Engineer: The target is a bacterial DUF4258 domain-containing protein: MGPGDGMKVEFTNNALARMLDRGIRESEIQAALDAPDYLGPSFEKRWLARKQVDTRTLEVIFWRHRAHTQVITAYWQEPSA

The starting antibody Fv is: VH: QVQLVQSGAEVKKPGSSVKVSCKASGGSISLAANSWVRQAPGQGLEWMGWIFPLLEMTNYAQKFQGRVIITADESSNTAYMELNSLKSEDTAVYYCAKDPEVDPNNPNVEHINTLAIWGQGTMVTVSS VL: DIVLTQTPLSLPVSLGDQASISCRSSQSLVDSNGNNLLHWYLQKPGQSPKLLIYKASNRDSGVPDRFSGSGSGTDFTLKISRVEAEDLGVYFCSQNLRSMRATFGAGTKLELK

Predicted complex (target, then binder):
């Protein structure tokens, strides 16, 4: 099974709204899902992927089962760390 | 206690392939990054790639892209590394190494592929 | 690619000496949460590597407190306050900052004079 054939990424309405509001490109989401710097559990069986993008860090909350990925939300990490 | 037990030593001819197994006990391979690292005789450590089985994610070092295939069988709790088109410079001890298992109910557990738990190593000799 | 440079490559000691090993990174190893993603391993002769220190300064479980790690950004140090015979072997630093991809330093052999 090839990566492009078996991996369908869907976005919730909330995710699409957040991407628009926060200036997050679909390609940046895909980079975080393909090659995350960090993976960890989130609430309700969701997962957190984190990825450095230029000077900012993208965090993506997603659900994944078999060949289906659903992006729930995404945001730029706050720099207060 | 998680333990990783690897398959036995192999002697291979150039141009052939090898597949090394790494069976985990005392914990699941599914909720962690599982890496492969090799060490040529008298040399340092060279990371080859990782798999996160539950999420069906893999990542390979550029040097091995196209030659290495890392897979996992969750039902047997076993990870595999296959290296194709073997050359004499592929003679090395091959290690599996993994993170502690992710706890889905504790989001504070860090999972950054620290290579905390190591197998005993598998010597692969490629004779010219 | 992030390159780790260890010095020295060989460190001859007498038992009871203090030992210090340096690891320098070509790029900052600080992640977005302020953690230094630099780790130390010991490989004793004929054995697999074992994790000693993670995130620059945290000892792994069961590691004696004579081992300590320090540093941040690009410069890191592993110290052994009083070398014992079981400490002999090769020490590697490692980083995994981007895409959880690991790289290793070339190693420092701690050996008897």
């Amino acid at each position: 099974m090839g990566p492009g054939d078996g991996m369908k990424v869907e976005f919730t309405n909330n995710a699409l709204a957040r991407m628009l509001d926060r200036g997050i490109r679909e390609s940046e989401i895909q980079a975080a899902l393909d090659a995350p710097d960090y993976l960890g559990p989130s609430f309700e069986k969701r997962w957190l992927a984190r990825k450095q993008v230029d000077t900012r860090t993208l965090e993506v909350i997603f659900w994944r089962h078999r060949a289906h990925t659903q992006v729930i939300t995404a945001y730029w990490q706050e720099p207060s760390a | 206690q998680v333990q990783l037990v690897q398959s036995g030593a192999e002697v291979k001819k150039p141009g052939s392939s090898v597949k090394v197994s790494c069976k985990a006990s005392g914990g699941s391979i599914s909720l962690a990054a599982n890496s492969w690292v090799r060490q040529a005789p008298g040399q340092g450590l060279e990371w080859m790639g990782w798999i996160f089985p539950l999420l069906e994610m893999t990542n390979y070092a550029q040097k091995f892209q196209g030659r290495v295939i890392i897979t996992a069988d969750e039902s047997s709790n076993t990870a595999y590394m296959e290296l194709n088109s073997l050359k004499s410079e592929d003679t090395a001890v091959y290690y599996c190494a993994k993170d502690p298992e992710v706890d889905p109910n504790n989001p504070n557990v860090e999972h950054i592929n620290t290579l905390a738990i190591w197998g005993q190593g598998t010597m692969v000799t490629v004779s010219s | 690619d992030i390159v780790l440079t260890q010095t020295p490559l060989s460190l001859p000691v007498s038992l009871g000496d203090q030992a210090s090993i340096s690891c320098r990174s070509s790029q900052s190893l600080v992640d977005s949460n302020g953690n230094n993603l630099l780790h130390w391993y010991l490989q004793k002769p004929g054995q697999s590597p074992k994790l000693l220190i993670y995130k620059a300064s945290n000892r792994d479980s069961g590691v004696p407190d004579r081992f300590s790690g320090s540093g941040s950004g690009t410069d890191f140090t592993l110290k052994i306050s009083r070398v014992e015979a079981e400490d002999l072997g090769v020490y590697f630093c490692s980083q995994n900052l981007r895409s959880m991809r690991a790289t290793f330093g070339a190693g420092t052999k701690l050996e008897l004079k």

With each chain numbered sequentially, where is the site?

Analyst: Every structure and outcome here is a computed prediction, untested by experiment. The site lies mainly on target strands. Heavy-chain Phe52, Leu55 and Met57 cluster around target Leu39, with heavy-chain Leu31 and Val102 against target Trp47. The light chain reaches target Asp37, Tyr38 and Gln77.

Engineer: With that as the template, what does heavy-chain P104N+E110Y do?

Analyst: It is predicted to bind worse. In CDR-H3, Pro104 grazes target Pro41 and Ser42, and Glu110 grazes target Tyr38. Of these, only the Pro41 contact survives. Neighbouring binder residues gain packing, so the contacts do not clearly explain the decline.

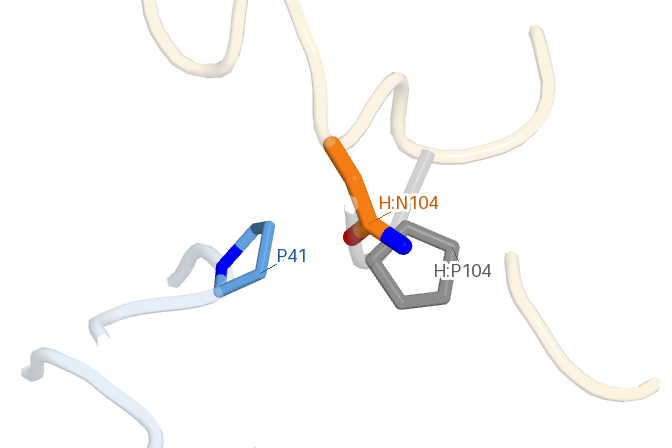
Heavy-chain P104N beside target Pro41, with the old side chain gray, the new one orange and the target blue. Dashes in these pictures mark polar contacts in a single prediction; the text follows the consensus of the predictions, so the two can differ.

Engineer: And heavy-chain L55G+N59R?

Analyst: The modelled interface deteriorates sharply, leaving no reliable binding geometry. In CDR-H2, Leu55 rests against target Leu39, Trp47 and Arg64, with a backbone hydrogen bond to Arg64, while Asn59 only brushes target Asp34 and Ala35. Glycine probably leaves the hydrophobic patch uncovered, although arginine may contribute.

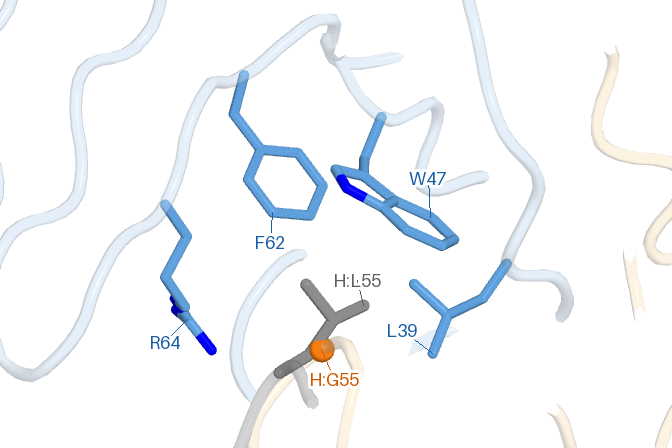
Heavy-chain L55G with target Leu39, Trp47, Phe62 and Arg64.

Engineer: What about heavy-chain L55N+D103E?

Analyst: It is predicted to be strongly deleterious, and the antibody's placement is uncertain. Heavy-chain Asp103 only skims target Pro41, so suspicion falls on the asparagine, which is close to leucine in size but polar.

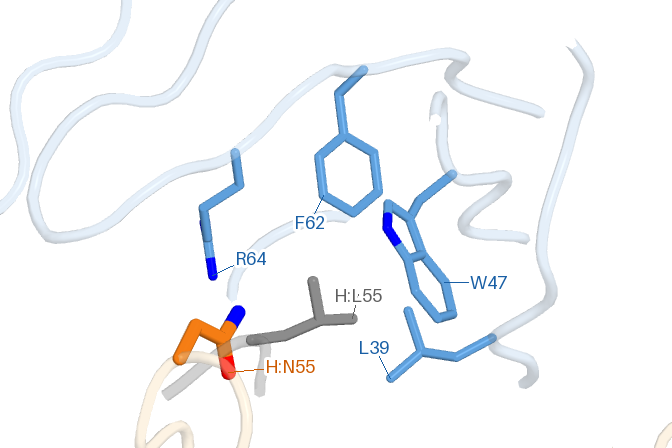
Heavy-chain L55N with target Leu39, Trp47, Phe62 and Arg64.

Engineer: How does heavy-chain L55Y+N106S fare?

Analyst: It is predicted to bind far worse, with no dependable arrangement. Heavy-chain Asn106 hardly meets target Pro41, so the likelier problem is fitting tyrosine's ring into leucine's space.

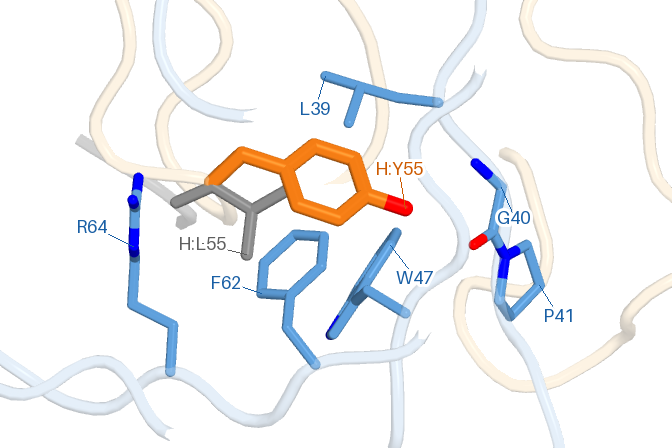
Heavy-chain L55Y with target Leu39, Pro41, Trp47 and Phe62.

Engineer: And heavy-chain L55W + light-chain S99H?

Analyst: This variant is expected to reduce affinity greatly, and its orientation is unresolved. Light-chain Ser99, in CDR-L3, hydrogen-bonds to target Lys51 and the Ala35 backbone, and through its own backbone to target Asp37. Both replacements are bulkier, and either could crowd the interface.

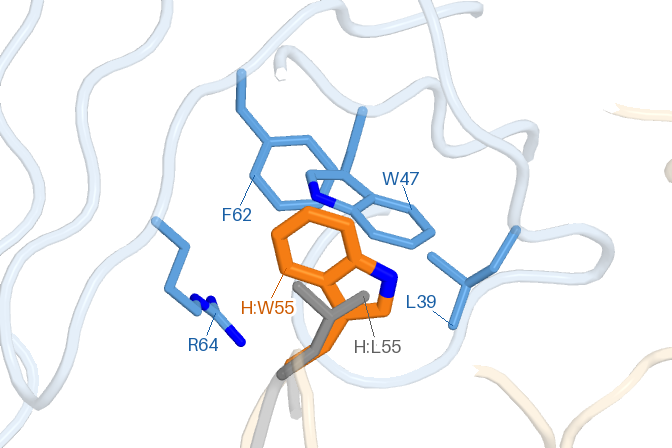
Heavy-chain L55W with target Leu39, Trp47, Phe62 and Arg64.

Engineer: What happens with light-chain S32D+S99R?

Analyst: It is predicted to diminish binding severely, with no trustworthy complex. Light-chain Ser32, in CDR-L1, lies against target Thr57 and hydrogen-bonds to Gln77. Adding charge there, or a long arginine at light-chain 99, may disrupt the serines' short polar contacts.

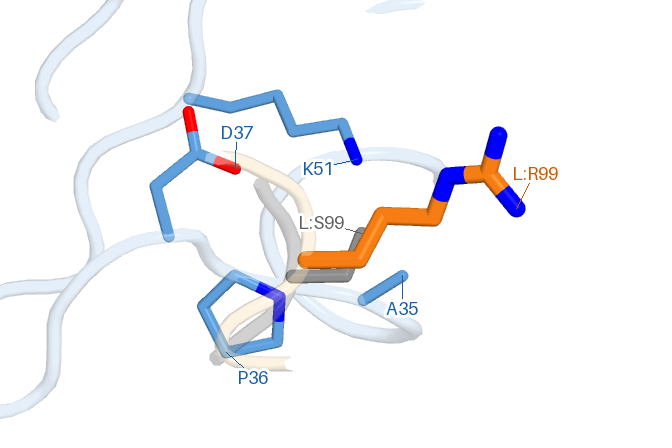
Light-chain S99R with target Ala35, Pro36, Asp37 and Lys51.

Engineer: And heavy-chain N108P+N113H?

Analyst: The modelled interface improves, and this becomes the template. Neither CDR-H3 asparagine has a steady target contact. Heavy-chain His113 now lies against target Tyr38 and Leu39 and hydrogen-bonds to the Leu39 backbone, pairing a flat ring with a polar group that suits a strand. Heavy-chain Pro108 grazes target Pro41 and may stiffen its own loop.

Elsewhere, heavy-chain Glu110 gains a salt bridge to target Arg50, heavy-chain His111 a backbone hydrogen bond to target Tyr38, and heavy-chain Met57 contact with target Leu33. Neither change can take sole credit.

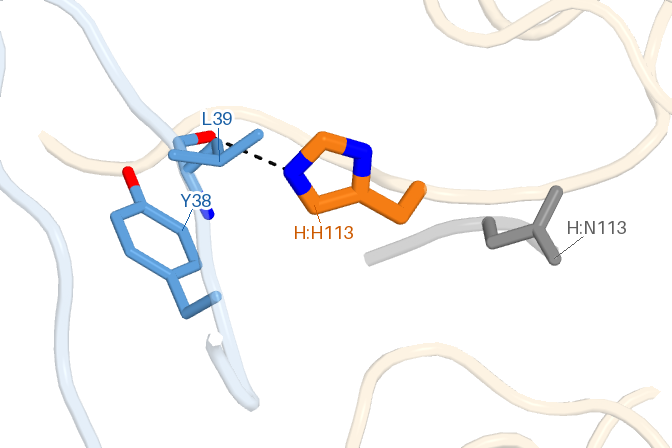
Heavy-chain N113H with target Tyr38 and Leu39.

Engineer: What about heavy-chain N59T + light-chain R98S?

Analyst: It is predicted to be highly deleterious, without a settled binding mode. In the template, light-chain Arg98 forms a salt bridge with target Asp37 and leans on Gln52. Serine lacks both the charge and the reach, which plausibly matters more than altering the peripheral heavy-chain Asn59.

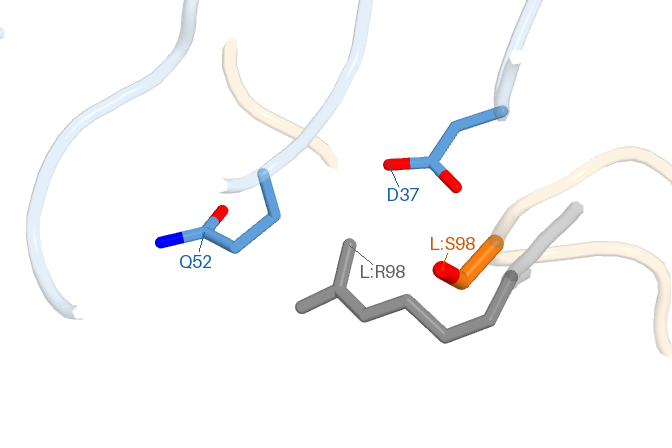
Light-chain R98S with target Asp37 and Gln52.

Engineer: How does light-chain S99D+M100I compare?

Analyst: It is predicted to bind much worse. Aspartate loses serine's hydrogen bonds and sits near target Asp37, where like charges may repel. Methionine spans target Asp37, Tyr38 and Leu39, whereas the shorter isoleucine reaches only Asp37. Some heavy-chain packing against target Tyr38, Trp47 and Phe62 also disappears.

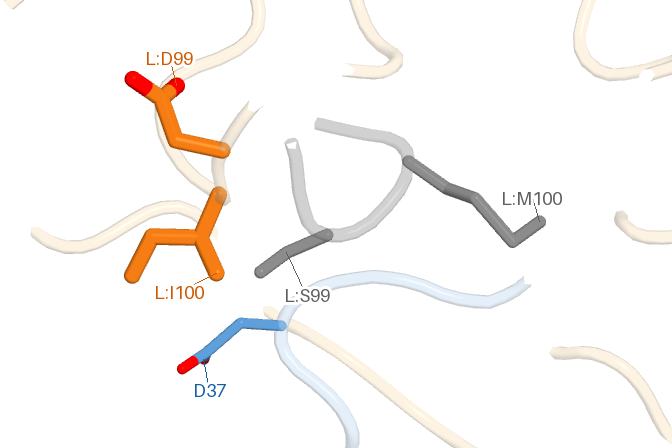
Light-chain S99D+M100I with target Asp37.

Engineer: And heavy-chain H111L + light-chain L97V?

Analyst: The modelled interface deteriorates markedly. Heavy-chain Leu111 keeps the backbone bond to target Tyr38, but trades packing on that residue for target Gly40 and Pro41. The antibody shifts, and heavy-chain Val102 loses target Pro41 and Trp47. Light-chain 97 only brushes target Asp37 either way, suggesting that the histidine helps hold the orientation.

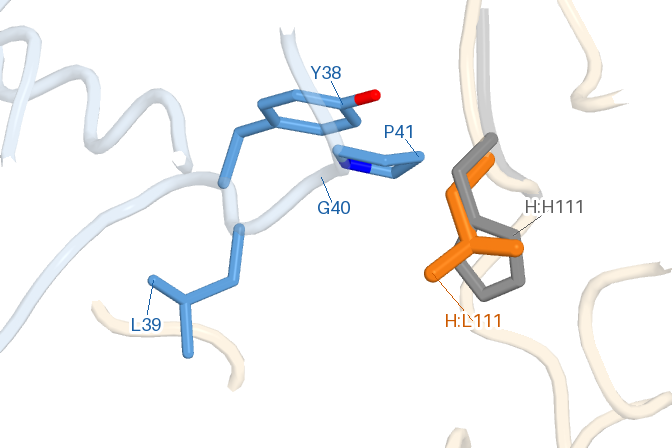
Heavy-chain H111L with target Tyr38, Leu39, Gly40 and Pro41.

Engineer: What does heavy-chain T114V + light-chain S99G do?

Analyst: It is predicted to boost binding, and both changes join the template. Glycine keeps the backbone bond to target Asp37 while giving up target Ala35 and Lys51, so serine's hydroxyl appears dispensable. Heavy-chain 114 has no steady contact before or after, and heavy-chain Met57 gains packing against target Arg64. The contacts leave the improvement largely unexplained.

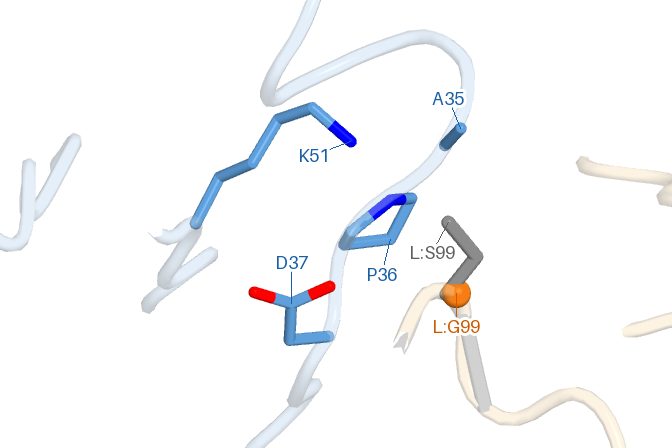
Light-chain S99G with target Ala35, Pro36, Asp37 and Lys51.

Engineer: And heavy-chain H113L + light-chain L97V?

Analyst: This is expected to reduce affinity sharply, with no reliable placement. Leucine's side chain cannot reproduce histidine's hydrogen bond to the target Leu39 backbone. However, both variants carrying light-chain L97V fare badly, so that change may matter despite the position's marginal contact.

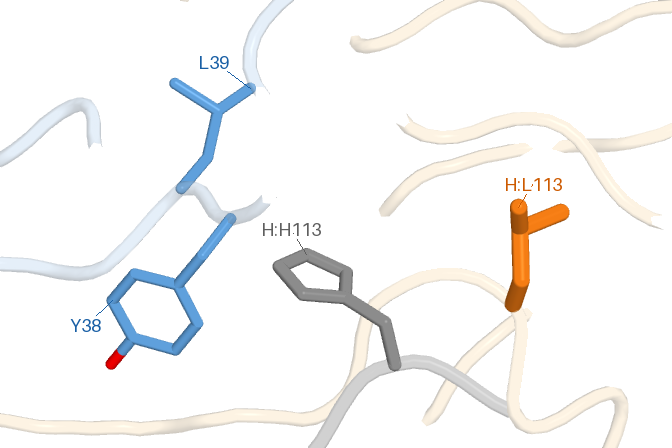
Heavy-chain H113L with target Tyr38 and Leu39.

Engineer: What about heavy-chain M57E+V102W?

Analyst: It is predicted to bind far worse, and the complex is poorly defined. Heavy-chain Met57 covers target Leu33, Leu39, Phe62 and Arg64, a mostly nonpolar surface where burying glutamate could be costly. Heavy-chain Val102 fits against target Pro41 and Trp47, where tryptophan may be too large.

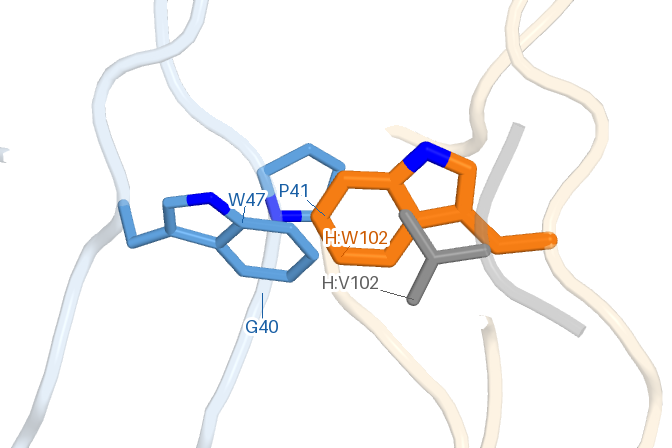
Heavy-chain V102W with target Gly40, Pro41 and Trp47.

Engineer: How does heavy-chain E56Y+P107I fare?

Analyst: It is expected to enhance affinity and becomes the template. Tyrosine keeps glutamate's contact with target Arg66 and adds Pro3. Isoleucine extends proline's contact with target Pro41 to Ser42 and Phe43. The broader coverage seems to outweigh the packing that heavy-chain Leu55 and Met57 lose against target Arg64.

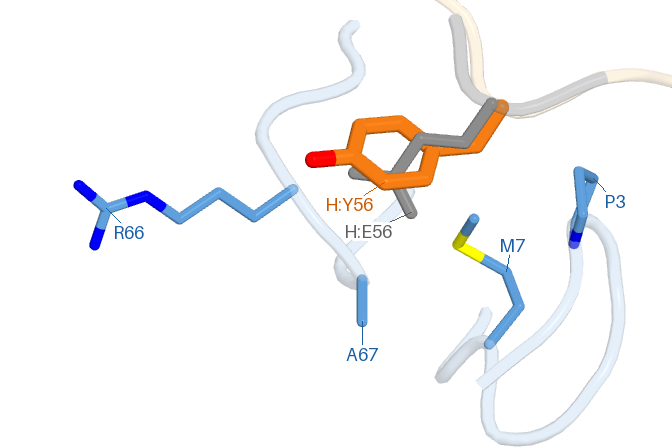
Heavy-chain E56Y with target Pro3, Met7, Arg66 and Ala67.

Engineer: What happens with heavy-chain L55Y+H113K?

Analyst: The modelled interface deteriorates severely, with no settled orientation. Tyrosine may again overfill leucine's place among target Leu39, Trp47 and Phe62, while flexible, charged lysine lacks the ring that histidine lays against target Tyr38 and Leu39.

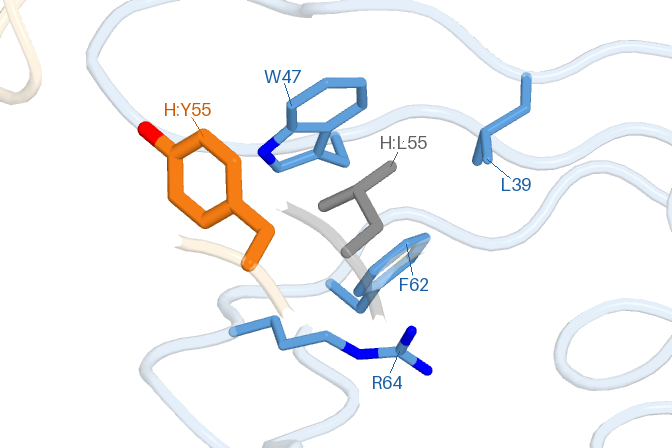
Heavy-chain L55Y with target Leu39, Trp47, Phe62 and Arg64.

Engineer: And heavy-chain L54I+Y56E?

Analyst: It is predicted to be neutral, so the template stays. Isoleucine meets target Trp47 as leucine does. Glutamate loses target Pro3 but keeps Arg66 and makes a backbone bond to Arg64, which heavy-chain Leu55 again rests against. This hints that heavy-chain Ile107 matters more than Tyr56 in the earlier gain, unless L54I compensates.

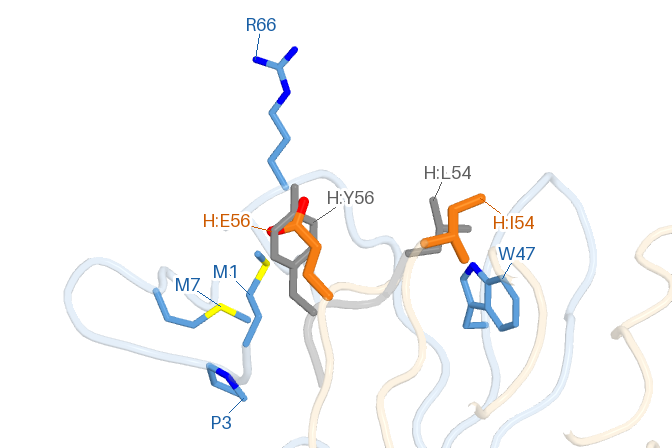
Heavy-chain L54I+Y56E with target Pro3, Met7, Trp47 and Arg66.

Engineer: What about heavy-chain F52G+L55F?

Analyst: It is predicted to be strongly deleterious, leaving the geometry uncertain. Both original side chains cover target Leu39 and Trp47. Glycine probably opens a gap there, while phenylalanine may fit leucine's space poorly.

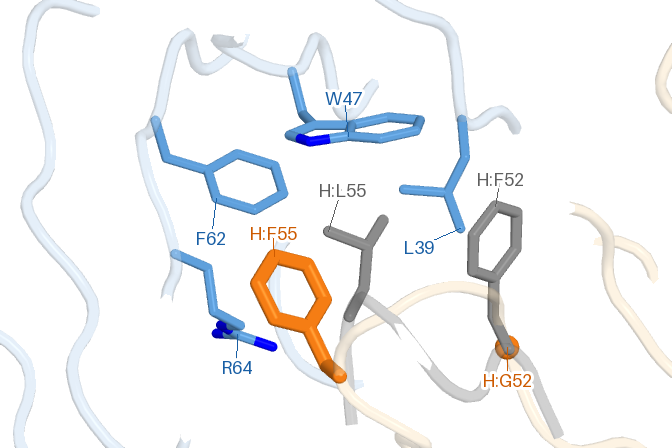
Heavy-chain F52G+L55F with target Leu39, Trp47, Phe62 and Arg64.

Engineer: And light-chain S32E+L97F?

Analyst: It is predicted to diminish binding greatly. Glutamate stays against target Thr57, exchanging serine's hydrogen bond to target Gln77 for one to Thr57. Light-chain 97 still only skims target Asp37, and contacts appear elsewhere, so the size of the decline is unexplained.

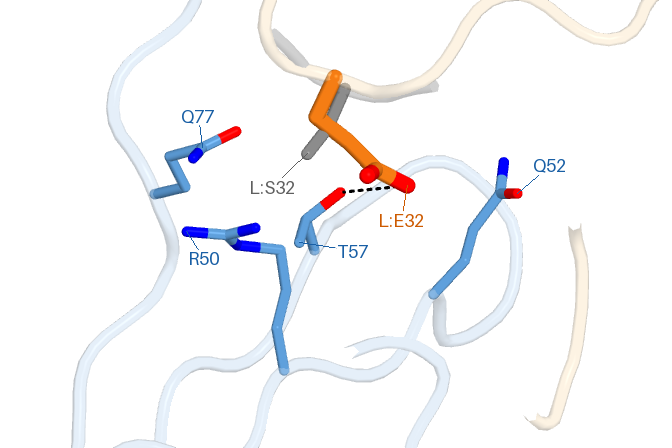
Light-chain S32E with target Arg50, Gln52, Thr57 and Gln77.

Engineer: Which design is best overall?

Analyst: The template carrying heavy-chain E56Y+P107I+N108P+N113H+T114V and light-chain S99G is predicted to bind far better than the start, with a confidently modelled interface. Its sequence is: VH: QVQLVQSGAEVKKPGSSVKVSCKASGGSISLAANSWVRQAPGQGLEWMGWIFPLLYMTNYAQKFQGRVIITADESSNTAYMELNSLKSEDTAVYYCAKDPEVDPNNIPVEHIHVLAIWGQGTMVTVSS VL: DIVLTQTPLSLPVSLGDQASISCRSSQSLVDSNGNNLLHWYLQKPGQSPKLLIYKASNRDSGVPDRFSGSGSGTDFTLKISRVEAEDLGVYFCSQNLRGMRATFGAGTKLELK

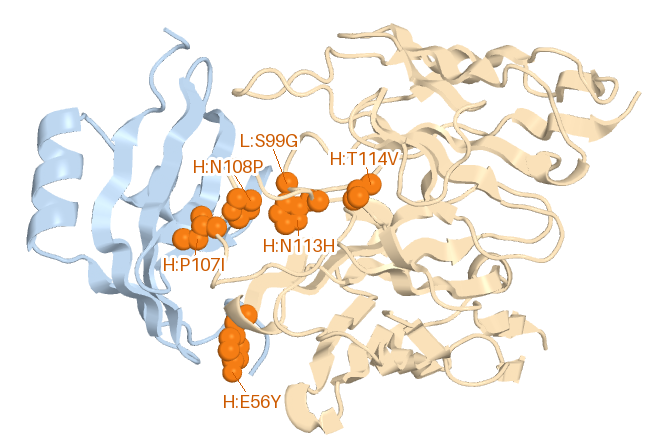
The whole final complex, with the target pale blue, the binder pale orange and side chains differing from the start as orange spheres.

Engineer: What does this target want from a binder?

Analyst: The predictions favor closely fitted nonpolar side chains around target Leu39, Trp47 and Phe62, supplied by heavy-chain Phe52, Leu55, Met57 and Val102, with Ile107 extending coverage to target Phe43. Along the strand holding target Tyr38, they favor histidines at heavy-chain 111 and 113 and methionine at light-chain 100. Salt bridges link heavy-chain Glu110 to target Arg50 and light-chain Arg98 to target Asp37, while light-chain 99 seems best small and uncharged.

They disfavor glycine, asparagine or aromatics at heavy-chain 55, acids at light-chain 32, bulk or charge at light-chain 99, and replacing light-chain Leu97. Because every variant pairs two changes, each single-position preference remains an inference.